Scientist: The target is a gamma-glutamylcyclotransferase from Alphaproteobacteria, possibly just one domain of it, and the binder is a nanobody.

Target sequence: MDHLFVYGSLQPGEANELVMKGIGGEWRKATIKGRWHEEGWGYVNHGLRGMVVDADGQEISGYIFTSSNLKSHWAMLDEFEGSDYERVETSAICPNGESVGVYVYALKRG

Starting nanobody: QVQLVETGGGLVQPGGSLRLSCTASGFTGEPLYMTWYRQAPGKQRELVAVIDAIVNTTNYTDSVRGRFTISRDNTKNMVYLQMNSLKPEDTAVYYCNVNLKSSWGQGTQVTVSS

The predicted pose of the binder on its target:
């Protein structure tokens, strides 16, 4: 089972949730540590800020999407997110204090 | 090069129906993800219907669920959108996409007006 942390347009109720509905999986509220930036196609098109992972940053609220189908969809998700973002690993914290290793699409820092 | 051609748009009265067609060519690999988007004047392009051929599912945004049906014909590399019970808020330019590529066609205009 792979885990994806979602904080932008792929979230439940956001503009691109249909992408995740197509994959099929389970959602859990969670946070990661990072810093918001007013950048990326999600911000330009939907007003949804991008973020960079930063252990010393602020709490970023979102959802963990868990699915056995993620392995077969990483190439599609990478294409969907495009060149503004890169898929990286971090830890998400659930409300019960559980730490979960997740992938996240973070803004590229060059 | 990926080429996408949308057809079938037009002017219809509220409650009417249209069938949009999309021909996709020039892409590599299998058509695994087929979508219809729409863009109303002054708004961002929004995803309205999707086929995911990897897990064999279809999904729709709430505003069109039960009225629109996405389908495909792999033997002809065609994607369709059957739109029934059309409403004025469905007025938009409609675009198809295959495998979520960044290339777009010209779209086809759908206008729902009394």
């Amino acid at each position: 089972m792979d885990h994806l942390f979602v904080y932008g347009s792929l979230q439940p109720g956001e503009a691109n949730e249909l992408v995740m509905k197509g994959i099929g999986g389970e959602w859990r509220k969670a946070t990661i540590k990072g810093r918001w930036h007013e950048e990326g196609w999600g911000y330009v098109n939907h007003g949804l800020r991008g973020m960079v992972v930063d252990a010393d940053g602020q709490e970023i609220s979102g959802y963990i999407f868990t699915s056995s189908n993620l392995k077969s969809h990483w190439a599609m998700l990478d294409e969907f997110e495009g060149s503004d973002y890169e898929r990286v690993e971090t830890s998400a914290i659930c409300p019960n204090g559980e730490s979960v290793g997740v992938y996240v699409y973070a803004l590229k820092r060059g | 090069q990926v080429q996408l051609v949308e057809t079938g748009g037009g002017l219809v009265q509220p409650g009417g129906s249209l069938r949009l067609s999309c021909t996709a060519s020039g892409f590599t690999g299998e058509p695994l993800y087929m979508t219809w988007y729409r863009q109303a004047p002054g708004k961002q392009r929004e995803l309205v219907a999707v086929i995911d051929a990897i897990v064999n599912t279809t999904n729709y945004t709430d505003s069109v669920r039960g009225r629109f049906t996405i389908s495909r014909d792999n033997t002809k590399n065609m994607v369709y959108l059957q739109m029934n019970s059309l409403k004025p808020e469905d007025t938009a330019v409609y675009y198809c996409n295959v495998n979520l590529k960044s290339s777009w066609g010209q779209g086809t205009q759908v206008t729902v007006s009394s």

Where does it sit?

Colleague: On a mostly helical patch. Numbering sequentially along each chain, the binder's CDR2 lies against target L18, K21, G22 and H73, its CDR1 touches M76, and its CDR3 reaches M76, E79 and F80. Every structure and binding effect here comes from computation, with nothing measured.

Scientist: Each mutant is compared with the running best, initially that starting nanobody. What do I54M and N59Q in CDR2 do, together with K101V in CDR3?

Colleague: Predicted affinity holds about steady, so they aren't kept. M54 rests on target H73 as isoleucine does, and Q59 extends its contact from K21 to G22. V101 only grazes target E79, and binder D52 loses touch with G22. Gains and losses may cancel.

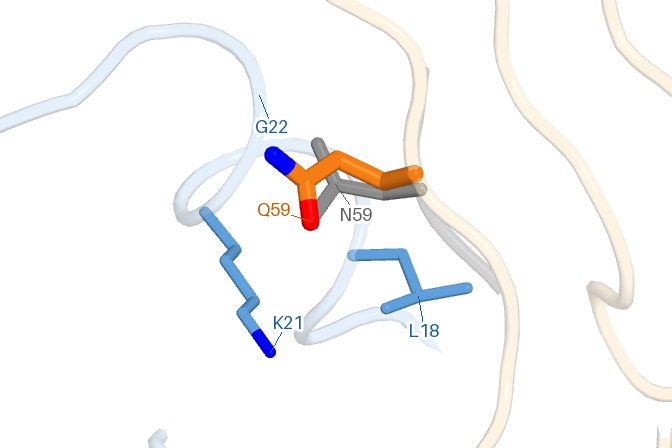
N59Q beside target L18, K21 and G22, with the old side chain gray, the new one orange and target residues blue. In every panel, a dashed line is a polar contact in that particular model; the description keeps to bonds found in a majority of the models.

Scientist: What about T57K in CDR2?

Colleague: Predicted affinity falls. Threonine hydrogen-bonds to the backbone of target G22, whereas the lysine mutant has no reliable docked position. A long, charged side chain probably suits this close approach poorly.

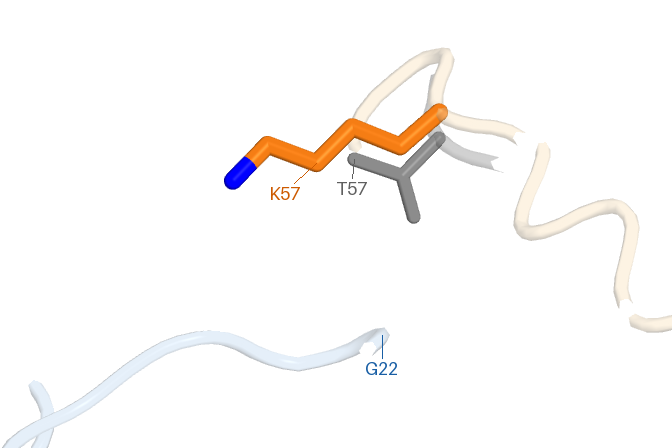
T57K with target G22.

Scientist: And T57S?

Colleague: Predicted affinity is essentially unchanged, and threonine stays. Serine preserves the hydrogen bond to target G22, suggesting that the hydroxyl matters more than the methyl group. Elsewhere, binder Y33 gains contact with H73 while D52 loses it with G22.

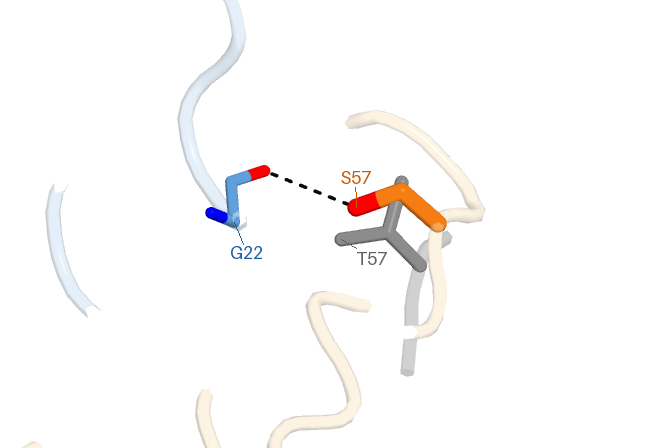
T57S next to target G22.

Scientist: How does N59Y fare on its own?

Colleague: It lowers predicted affinity. Tyrosine keeps asparagine's contact with target K21, adds a hydrogen bond to that residue's backbone and touches G22. Those extra contacts don't explain the fall.

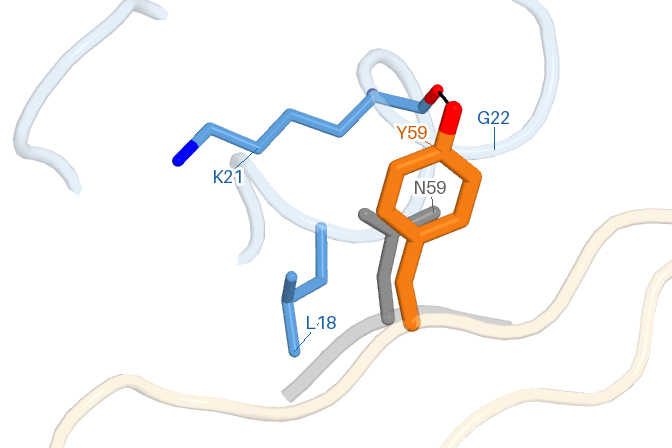
N59Y near target L18, K21 and G22.

Scientist: Staying in CDR2, what happens with D52Q?

Colleague: Predicted affinity falls sharply. Aspartate nestles against target G22 and H73 and hydrogen-bonds to the histidine. With glutamine, no convincing complex emerges. Its extra length and missing charge could both contribute.

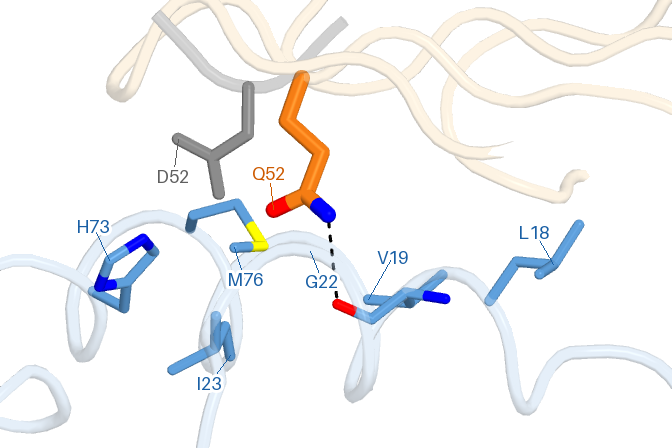
D52Q among target V19, G22, I23, H73 and M76.

Scientist: And V50Y, at the start of that loop?

Colleague: There is a large fall in predicted affinity. Valine makes a compact hydrophobic contact with target L18, and the tyrosine mutant can't be placed with confidence. The ring may simply be too big.

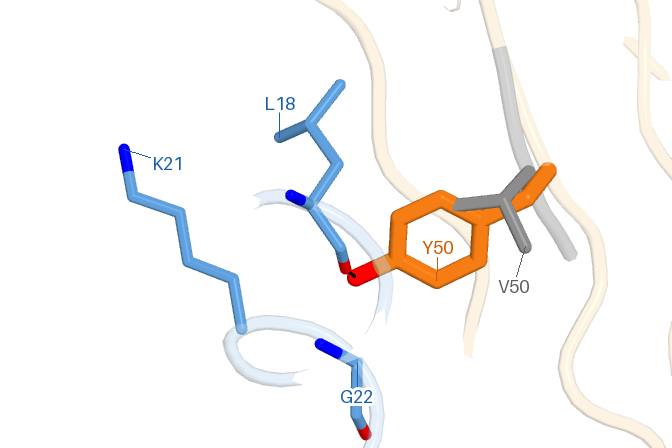
V50Y with target L18, K21 and G22.

Scientist: What does S102R do in CDR3?

Colleague: Predicted affinity rises, making this the running best. Serine has no lasting contact with the target, but arginine hydrogen-bonds to the backbone of F80. Its reach and hydrogen-bond donors plausibly suit the carbonyls exposed near the end of that helix. Binder N59 also gains a hydrogen bond to the backbone of target K21.

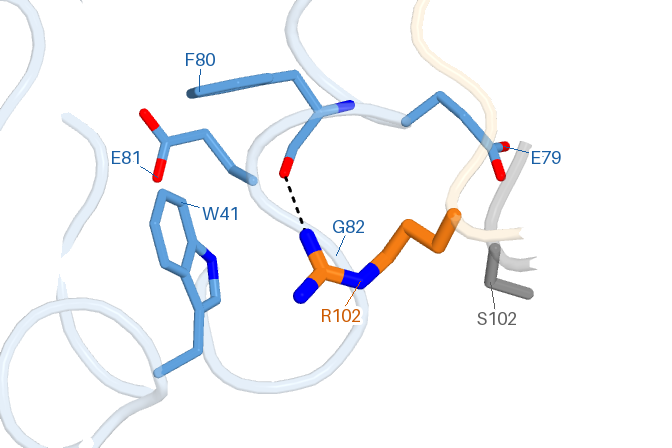
S102R near target W41, E79, F80, E81 and G82.

Scientist: With R102 in place, what about D52P?

Colleague: Predicted affinity drops steeply, and the binding geometry becomes uncertain. Proline can't supply aspartate's hydrogen bond to target H73, and its rigid ring may also distort CDR2.

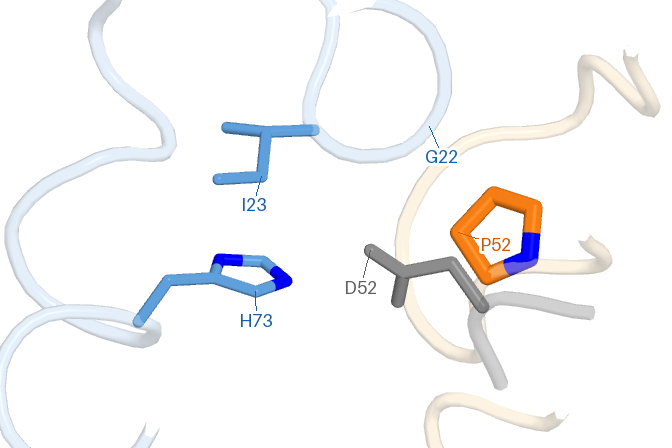
D52P beside target G22, I23 and H73.

Scientist: How about T57Y?

Colleague: Predicted affinity falls. Tyrosine still lies against target G22, but the hydrogen bond to its backbone is gone. Taken with serine and lysine, this suggests that position 57 needs a polar group on a short side chain.

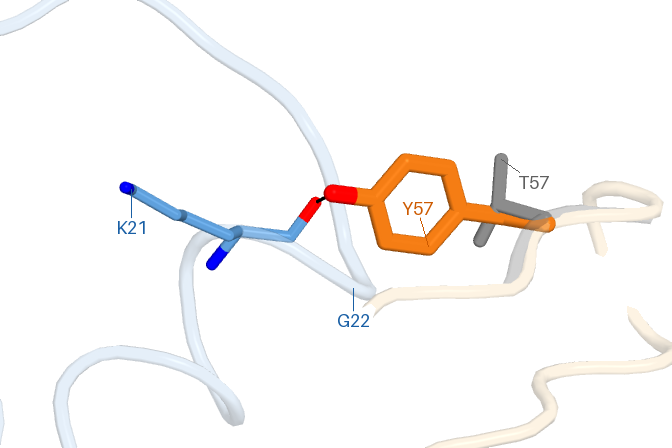
T57Y with target K21 and G22.

Scientist: What comes of L100G in CDR3?

Colleague: Predicted affinity rises, and G100 joins R102 in the running best. Leucine sits against target V19, M76 and F80. Glycine gives that up, but its backbone hydrogen-bonds to the backbone of F80. Binder K101 gains a salt bridge with E79 and I54 reaches S72, while Y33 and N59 lose hydrogen bonds to the backbones of V19 and K21. Removing the side chain may let the loop settle closer.

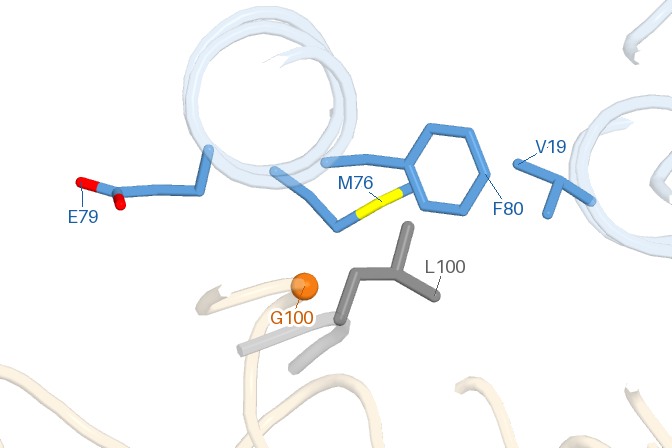
L100G near target V19, M76, E79 and F80.

Scientist: And D52N on that background?

Colleague: It brings predicted affinity down. Asparagine retains the hydrogen bond to target H73 and adds one to the backbone of G22, though it no longer packs against the histidine. Losing that fit or the negative charge might be the cost, but the contacts don't settle it.

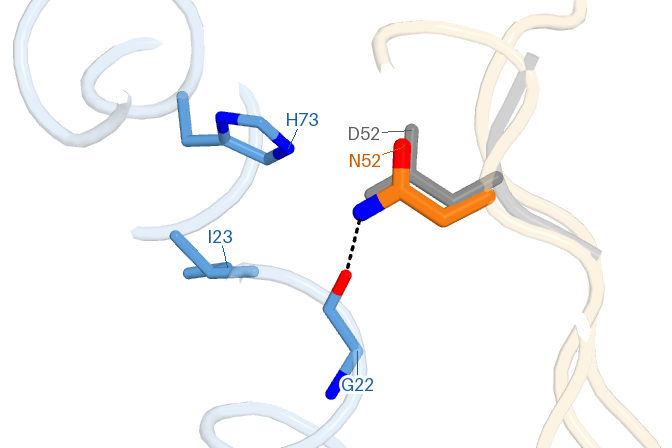
D52N with target G22, I23 and H73.

Scientist: What about G29I in CDR1?

Colleague: Predicted affinity falls a long way. G29 makes no stable target contact, yet the isoleucine mutant has no dependable binding position. Glycine permits backbone angles that isoleucine resists, so the loop's shape may be responsible.

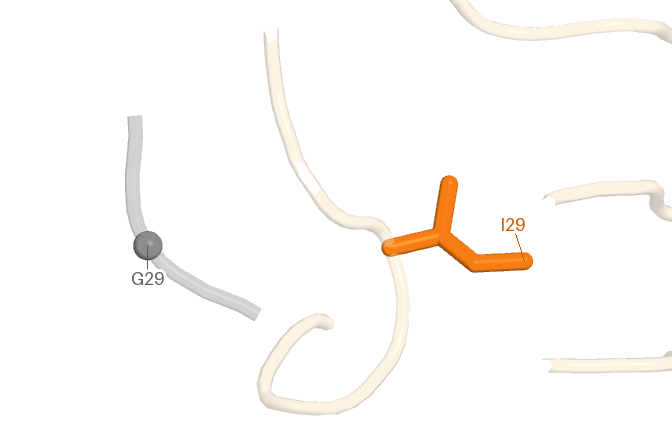
G29I laid onto the earlier design's pose, with no target residue close enough to draw.

Scientist: What happens when Y33L in CDR1 is combined with D52N and T57N?

Colleague: Predicted affinity rises, and all three enter the running best. Where Y33 touches target M76, L33 contacts V19, M76 and F80, the hydrophobic patch that L100 covers in earlier designs. N52 hydrogen-bonds to H73 and the G22 backbone, and N57 preserves threonine's bond to G22.

Elsewhere, binder L32 meets M76, and framework residues Y37 and L47 engage target N16, the tyrosine through a hydrogen bond. The G100 bond to F80 disappears, as do the contacts of binder Q44 with N45 and V55 with N69. D52N alone lowers predicted affinity, so context matters, but no single mutation can take the credit.

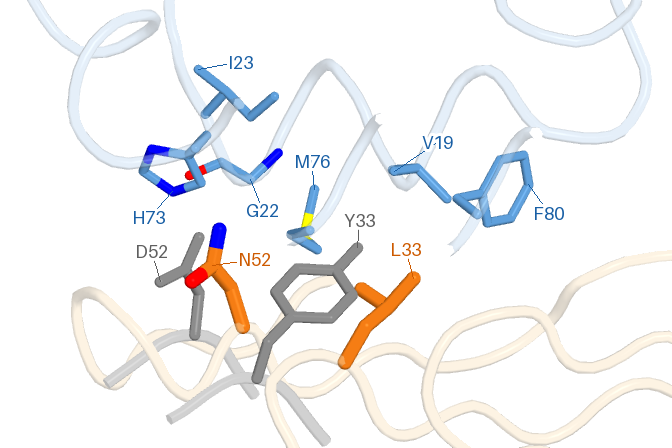
D52N and Y33L with target V19, G22, I23, H73, M76 and F80.

Scientist: How do L32N and M34L in CDR1 fare alongside A53L in CDR2?

Colleague: Predicted affinity stays about level, and the running best stands. N32 touches target M76 just as leucine does, while positions 34 and 53 have no steady target contact before or after. Binder T61 takes up contact with L18 as N59 loses it. The interface changes little, which fits the outcome.

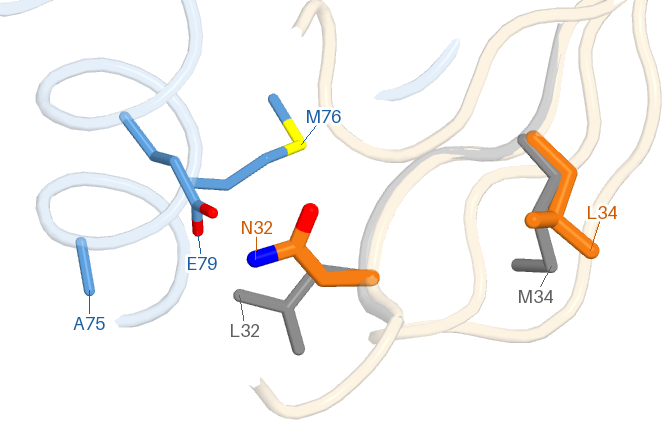
L32N and M34L near target A75, M76 and E79.

Scientist: And L32V, L33E and N52F together?

Colleague: They cause a steep fall in predicted affinity, leaving no trustworthy model of the complex. Valine shortens the side chain touching target M76, glutamate puts a charge where L33 meets hydrophobic residues, and phenylalanine can't make N52's hydrogen bonds. Any of these could contribute.

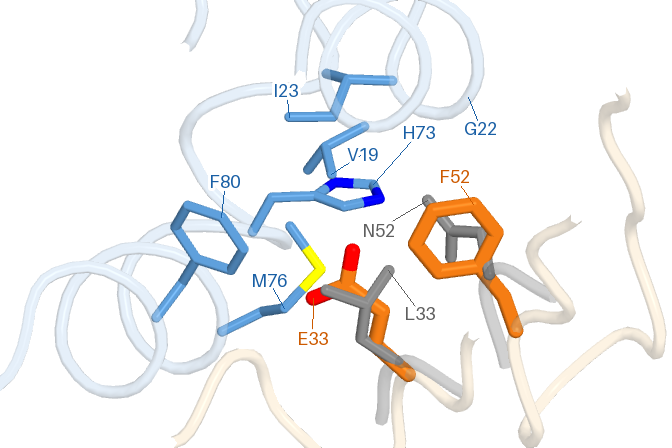
L33E and N52F laid onto the earlier design's pose, with target V19, G22, I23, H73, M76 and F80.

Scientist: What about V50D, N59F and R102I?

Colleague: Predicted affinity falls heavily, and the docking is unresolved. Aspartate replaces a hydrophobic partner of target L18, and phenylalanine adds bulk where N59 meets L18 and K21. Isoleucine lacks the reach and donors of R102, which in the running best lies against W41 and hydrogen-bonds to the backbones of F80 and E81. Their separate effects are unknown.

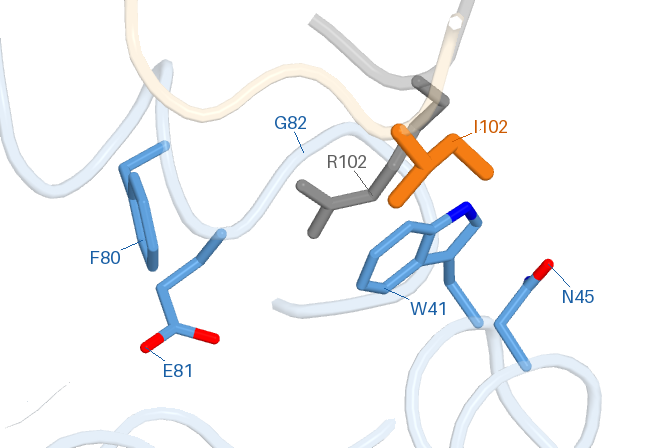
R102I laid onto the earlier design's pose, with target W41, N45, F80, E81 and G82.

Scientist: Which design comes out best overall?

Colleague: The one carrying Y33L, D52N, T57N, L100G and S102R. Its predicted affinity is far above the starting nanobody's, and its interface is modelled with confidence.

Its sequence: QVQLVETGGGLVQPGGSLRLSCTASGFTGEPLLMTWYRQAPGKQRELVAVINAIVNNTNYTDSVRGRFTISRDNTKNMVYLQMNSLKPEDTAVYYCNVNGKRSWGQGTQVTVSS

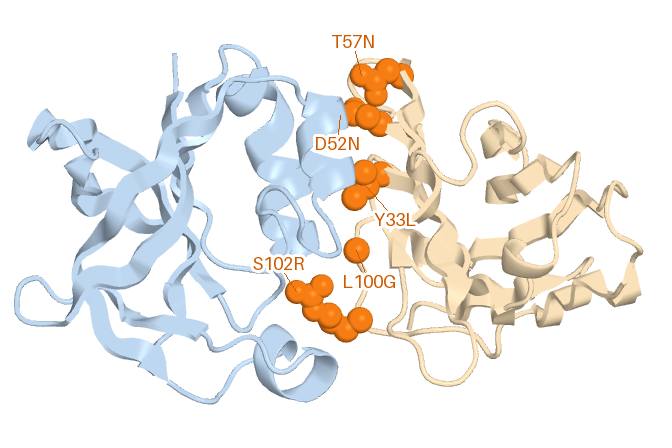
The whole final complex, with the target pale blue, the binder pale orange and side chains that differ from the start as orange spheres.

Scientist: So what does this target want from a binder?

Colleague: The predictions favor modest hydrophobic side chains on its nonpolar patches: binder L33 against V19, M76 and F80, and L47 and V50 against L18. Around target G22 and H73, they favor short hydrogen-bonding side chains at binder positions 52 and 57. At 52, aspartate does better in the direct comparison, and asparagine succeeds only alongside Y33L and T57N. In CDR3, they favor glycine at 100 and arginine at 102, reaching the backbone of target F80 and E81, with N99 and K101 engaging E79.

They argue against tyrosine at binder positions 50, 57 or 59, lysine at 57, glutamine or proline at 52, and isoleucine in place of G29. Charges facing the hydrophobic patches also look risky, though that evidence comes only from combined mutations.